# Mutations in a minibinder against a RICIN domain-containing protein

The target was a RICIN domain-containing protein from *Phenylobacterium* sp.

Target sequence: MPPDQRVRFISYLNPNLALGRDGAKTVIRNLNESGLVWIRRDRGPGAFSLLHETDNYGLFWSGKGDPLGLCPFNPDDREQYCTADLLGAGRWPWFALNNHDHSHVADVDHSGTTSGTNVIAWTWYSSAQPEDNQVWRMENV

Starting minibinder sequence: SLEEEIRALIDDIIELFEEYGIEEEDRAWAREQLEESLVPHGEELAENPSILGNVVLTIYGQDADDYEDFDELLGKVPDMLLDFVNQ

All structures and binding effects described here were computed, and none were measured.

## D79E

With D79E, the binder was predicted to bind about as avidly as the parent sequence. In binder helix 5, Asp79 had rested against target Ala89 and hydrogen-bonded to the backbone of target Gly90. The longer glutamate kept only the Ala89 contact, suggesting that the hydrogen bond was dispensable. Asp79 was retained.

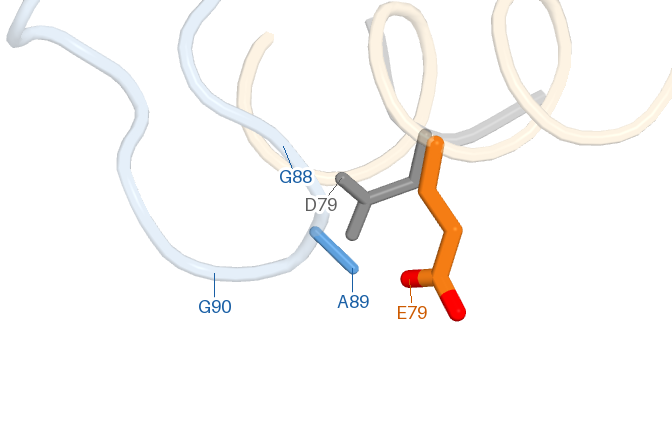
D79E near target Gly88, Ala89 and Gly90, with the old side chain gray, the new one orange and target residues blue. These views use one predicted model apiece and draw its polar contacts as dashes; the text counts only contacts that most of the models share.

## P49I

With P49I, the predicted hold on the target loosened greatly. Pro49, in binder helix 4, had made no consistent target contact, whereas isoleucine reached target Asp85 and Leu86. Other contacts appeared, but binder His41 left target Pro45, and binder Asn48 and Ser50 lost their hydrogen bonds to target His102 and Gly46. Proline's rigidity may have organized this stretch of the binder, and it was kept.

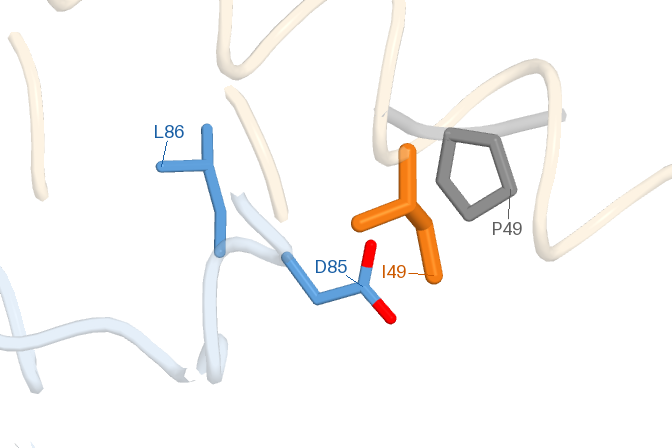
P49I beside target Asp85 and Leu86.

## L52R

The computed effect of L52R on binding, judged against the parent sequence, was a large reduction. Leu52 in binder helix 4 had only grazed target Leu86. Arginine lay more fully against it, but the binder settled differently, losing the same His41, Asn48 and Ser50 contacts as with P49I. A long, charged side chain probably suited this nonpolar neighbor poorly, and the mutation was discarded.

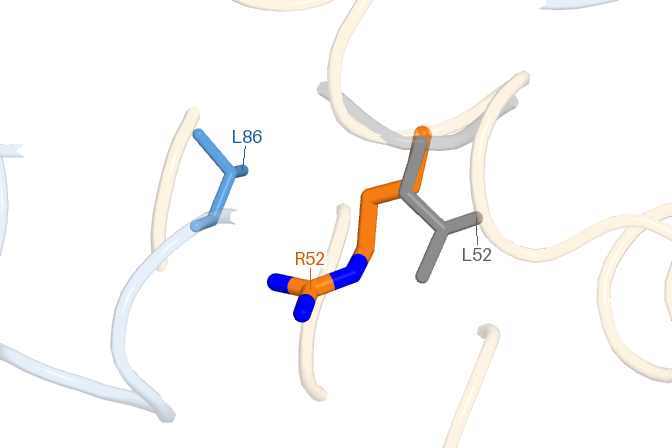
L52R beside target Leu86.

## L57E

After L57E, the binder was expected to hold the target far more loosely than the parent sequence did. From binder helix 4, Leu57 had nestled among target Arg40, Ala84, Trp92, Phe95 and Met138. With glutamate, no bound arrangement could be modelled reliably. Burying a carboxylate in this largely hydrophobic pocket was probably too costly, even with target Arg40 nearby. Leucine stayed.

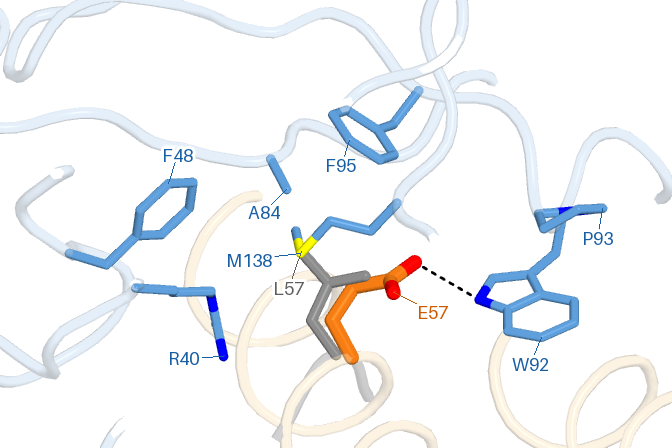
L57E among target Arg40, Phe48, Ala84, Trp92, Pro93, Phe95 and Met138.

## H41F

With H41F, the modelled binder bound much less avidly. His41, in a binder loop, had leaned on target Pro45, but phenylalanine found no lasting partner. The binder moved, its Asn48 and Ser50 changed hydrogen-bond partners, and its Leu74 left target Trp92. A ring without polar groups seemed a poor substitute for histidine, and the variant was dropped.

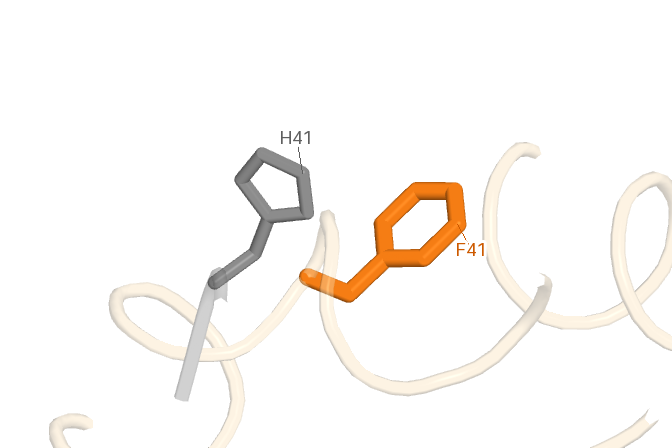
H41F with the old binder superimposed on the new pose, where no target residue is near enough to be drawn.

## L57F

With L57F, the predicted hold weakened sharply. Like the binder's leucine, phenylalanine contacted target Ala84, Trp92, Phe95 and Met138 and made a backbone hydrogen bond to target Gln5, but it lost target Arg40. Hydrophobicity alone appeared insufficient, since a broad, flat ring may fit this pocket less well than a branched chain. Leu57 was kept.

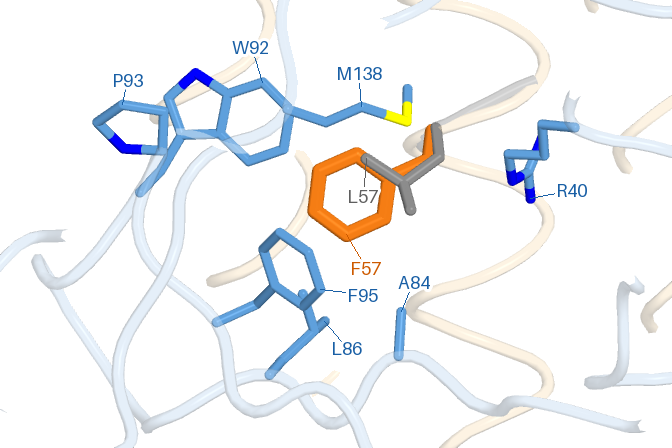
L57F among target Arg40, Ala84, Leu86, Trp92, Pro93, Phe95 and Met138.

## S37N

The predicted effect of S37N on binding was an improvement. Ser37 in binder helix 2 had lacked a regular target contact, and asparagine just brushed target Pro45. Farther away, binder Tyr60 met target Met138 and binder Asp65 met target Asn140, while the backbone of binder Leu57 released target Gln5. The benefit may have come from a subtle reseating of helix 4. This variant became the parent sequence.

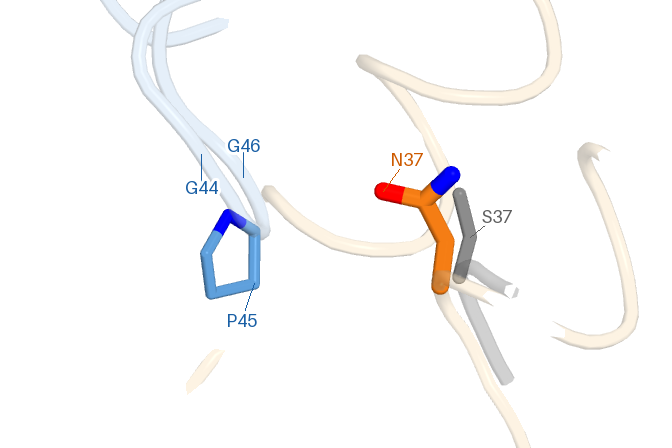
S37N near target Gly44, Pro45 and Gly46.

## P49R

After P49R, the binder was predicted to hold on far more loosely than the new parent sequence. Where binder Pro49 had stood clear, arginine skimmed target Ala84, Asp85 and Leu86. Binder His41, Asn48 and Asp65 lost target Pro45, His102 and Asn140, respectively. Chemically unlike replacements had thus disturbed some of the same contacts, supporting a structural role for the proline, which remained.

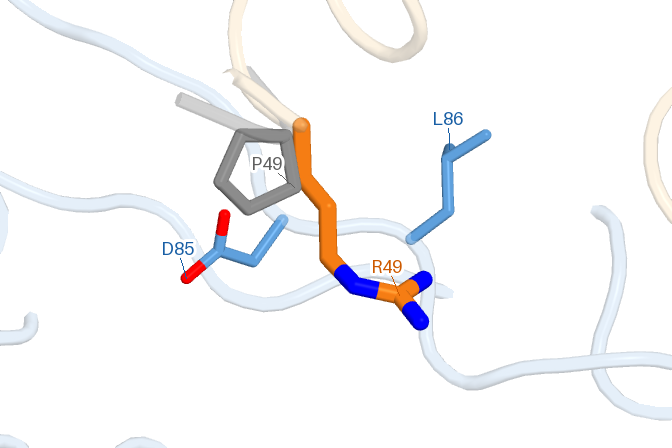
P49R beside target Asp85 and Leu86.

## N54R

With N54R, the binder was expected to bind much less avidly. Asn54 in binder helix 4 had hydrogen-bonded to target Arg40 and Asp42 and lain against target Gly46. Arginine instead bonded to the target backbone at Arg43, Gly44 and Ala47. The bonds to Arg40 disappeared, as did contacts of binder Ile51 with target Pro45 and binder Leu57 with Arg40. Its bulk and positive charge may have been unwelcome beside the target's arginine, and it was not adopted.

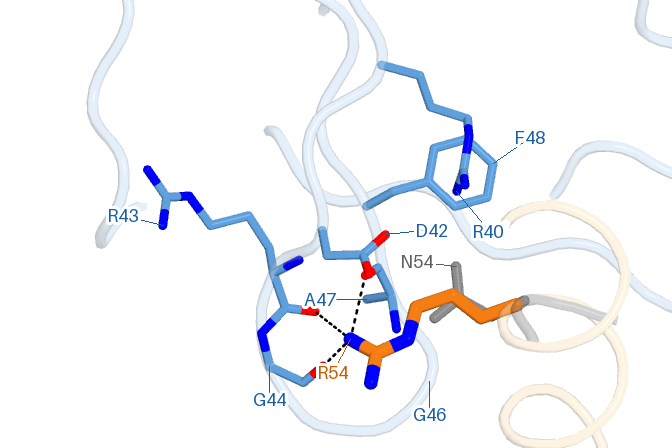
N54R with target Arg40, Asp42, Arg43, Gly44, Gly46, Ala47 and Phe48.

## H41I

With H41I, the computed hold slackened considerably. Isoleucine preserved the binder loop's contact with target Pro45, but binder Asn48 lost its hydrogen bond to target His102 and binder Asp65 left target Asn140. Touching Pro45 was apparently not enough, and a branched, nonpolar residue may have altered how the loop sat. His41 was retained.

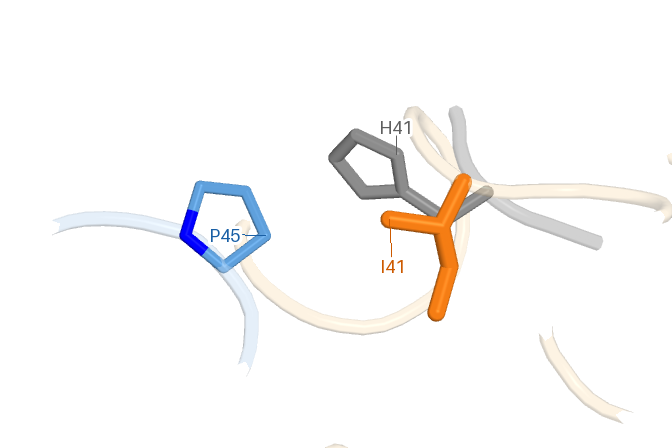
H41I beside target Pro45.

## L57G

The modelled effect of L57G on binding was a severe reduction. Glycine removed the binder side chain that had filled the pocket around target Trp92, Phe95 and Met138, and no dependable placement of the binder emerged. An empty pocket and a more flexible helix were both plausible causes. Leu57 stayed in place.

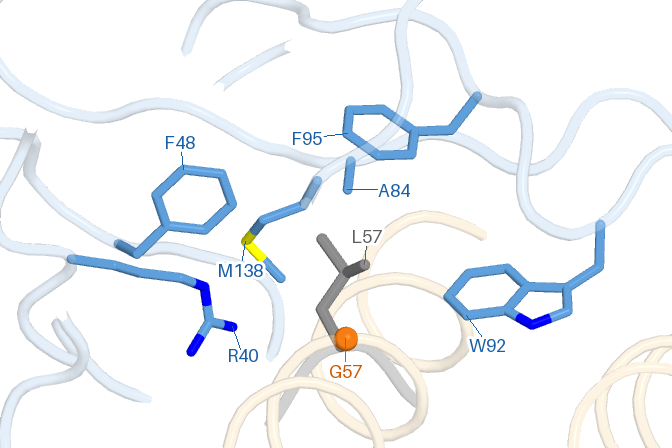
L57G among target Arg40, Phe48, Ala84, Trp92, Phe95 and Met138.

## N37W

After N37W, the predicted grip was much looser than that of the parent sequence. Binder Asn37 had only brushed target Pro45, whereas tryptophan spread across target Asp42, Gly44 and Pro45. The added contacts did not explain the loss, although a large indole may have crowded this tight stretch of the target. Asparagine was kept.

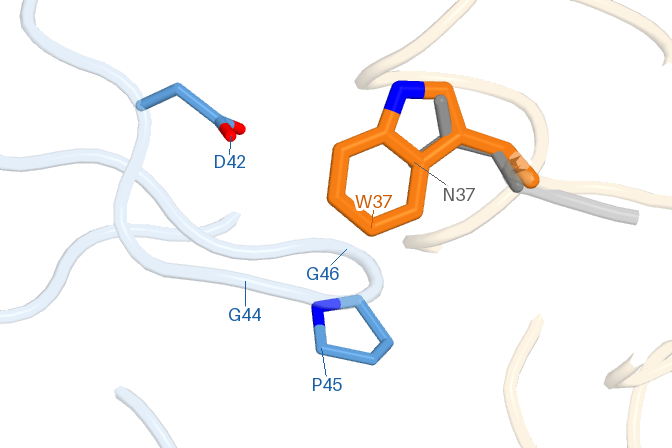
N37W with target Asp42, Gly44, Pro45 and Gly46.

## L52R in the S37N background

With L52R added to S37N, the binder was predicted to bind far less avidly than the parent sequence. Arginine again turned a glancing contact with target Leu86 into a fuller one, and the binder again changed position. Despite new contacts elsewhere, its His41, Asn48 and Asp65 lost their target partners. The recurrence suggested that arginine was incompatible with the original seating, and Leu52 remained.

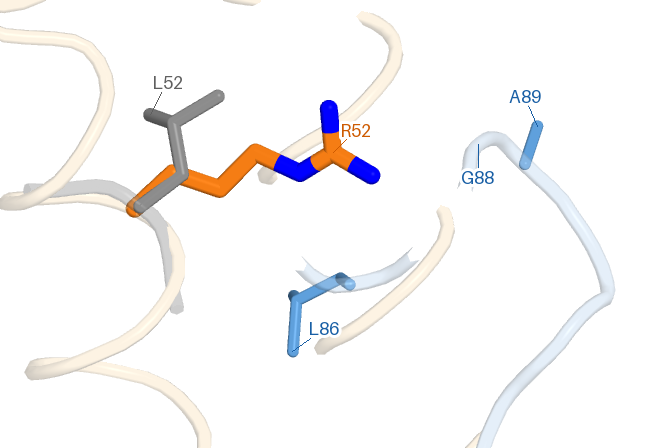
L52R near target Leu86, Gly88 and Ala89.

## P78S

With P78S, the predicted hold tightened. Pro78 in binder helix 5 had pressed against target Trp92, while serine only grazed Trp92 and target Leu86. Binder Asp71, however, gained hydrogen bonds to Trp92 through both its backbone and its side chain. Removing the proline ring may have let the helix settle more favorably around the tryptophan. S37N+P78S became the parent sequence.

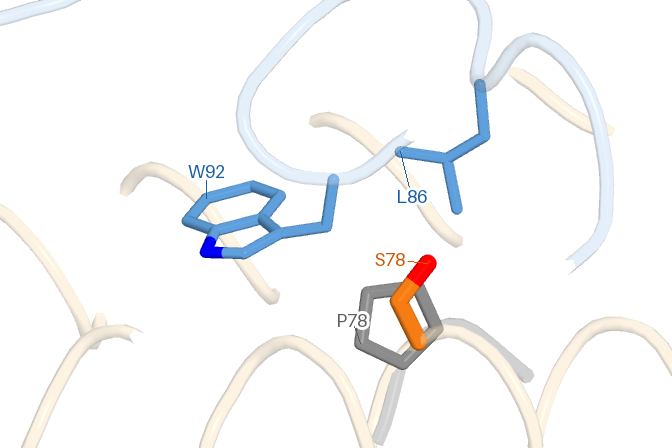
P78S beside target Leu86 and Trp92.

## H41Y

The computed effect of H41Y on binding was essentially neutral. Tyrosine rested on target Pro45 as histidine had, and binder Asn54 gained a hydrogen bond to the backbone of target Gly44. Unlike phenylalanine and isoleucine, tyrosine and histidine both combine a flat ring with a polar group. That might explain the tolerance, although the parent sequences differed between these variants. His41 was kept.

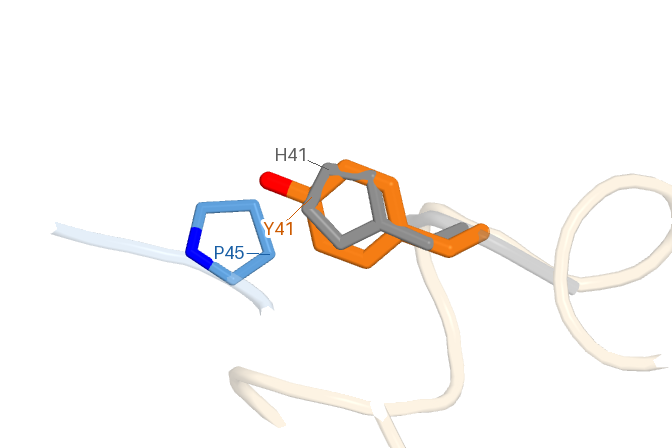
H41Y beside target Pro45.

## N54G

After N54G, the binder was expected to hold on about as tightly as the parent sequence. In that parent, binder Asn54 touched target Gly46 and bonded through its backbone to target Arg40. Glycine kept only the backbone bond. Nearby contacts rearranged, with binder Ser50 replacing Asn48 as the partner of target His102. The side chain at binder position 54 thus seemed dispensable, but glycine was not carried forward.

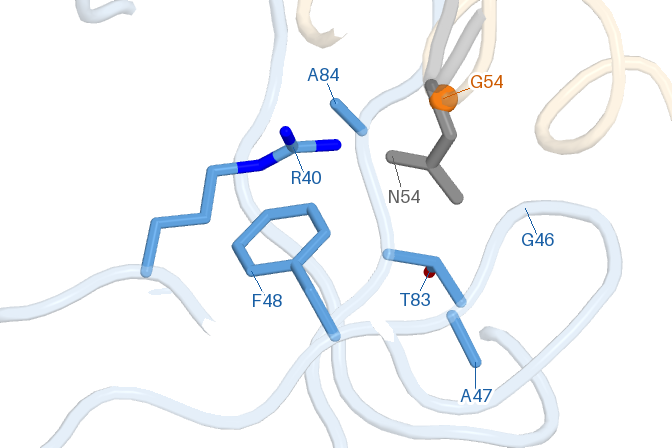
N54G with target Arg40, Gly46, Ala47, Phe48, Thr83 and Ala84.

## N54Q

With N54Q, the modelled binder bound much as before. Glutamine kept the contact with target Gly46 and exchanged the binder's backbone bond for side-chain hydrogen bonds to target Arg40, Asp42 and the Ala47 backbone. These brought no evident benefit, perhaps because they merely replaced bonds to water. Asn54 remained.

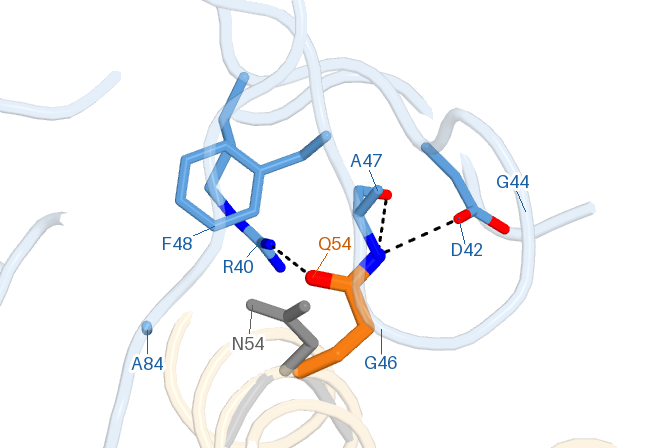
N54Q with target Arg40, Asp42, Gly44, Gly46, Ala47, Phe48 and Ala84.

## D65N

With D65N, the predicted hold was essentially unchanged. Asp65 in binder helix 4 had both touched and hydrogen-bonded to target Asn140. Asparagine kept the contact without the bond, while the backbone of binder Tyr60 bonded to Asn140 instead. A negative charge appeared unnecessary here, and the parent sequence was left as it was.

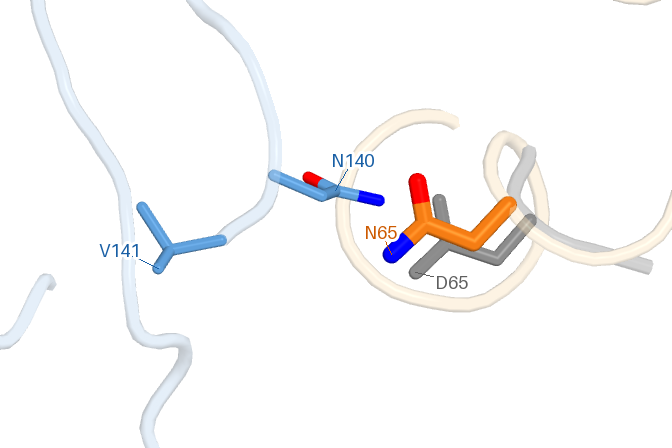
D65N beside target Asn140 and Val141.

## V56K

The predicted effect of V56K on binding was a large reduction. Lysine, like Val56 in binder helix 4, lay against target Trp92, but binder Asp71 lost its side-chain hydrogen bond to that residue. A long, charged chain may have disturbed the close fit around the indole that compact valine allowed. The mutation was rejected.

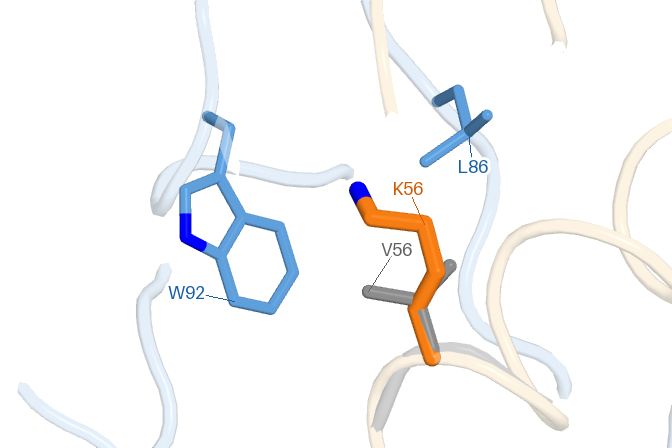
V56K beside target Leu86 and Trp92.

## The resulting design

The best design was S37N+P78S. It was predicted to bind far better than the starting minibinder, with a confidently modelled interface.

Final sequence: SLEEEIRALIDDIIELFEEYGIEEEDRAWAREQLEENLVPHGEELAENPSILGNVVLTIYGQDADDYEDFDELLGKVSDMLLDFVNQ

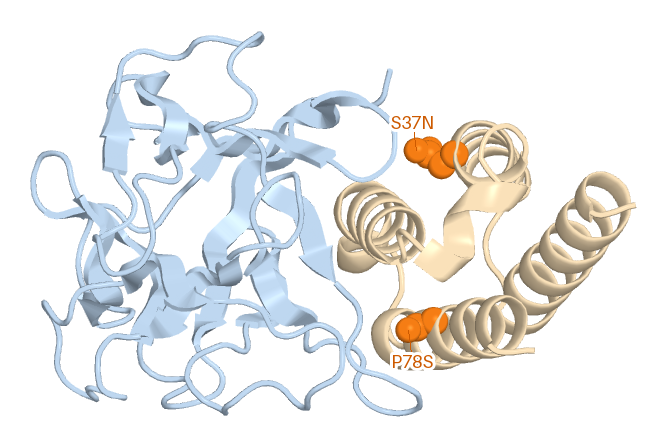
The final complex, with the target pale blue, the binder pale orange and the side chains that differ from the start shown as orange spheres.

## What the predictions favored

The predictions favored leucine at binder position 57, filling the pocket of target Arg40, Ala84, Trp92, Phe95 and Met138. Glutamate, phenylalanine and glycine were all strongly disfavored there. Target Trp92 was also surrounded by binder Val56, Tyr60 and Leu74 and hydrogen-bonded to binder Asp71. Around it, compact valine was preferred to lysine at binder position 56, and serine to proline at 78.

Near target Pro45, the models favored asparagine over serine or tryptophan at binder position 37, and a polar ring, histidine or tyrosine, at 41. Binder Pro49 and Leu52 were worth preserving despite little direct contact, probably because they helped seat helix 4.

Polar contacts were more forgiving. Binder position 54 accepted asparagine, glutamine or glycine, position 65 aspartate or asparagine, and position 79 aspartate or glutamate. The predictions argued against arginine at binder positions 49, 52 and 54, and against treating extra contacts as progress, since several variants that touched more of the target locally were computed to bind much more weakly.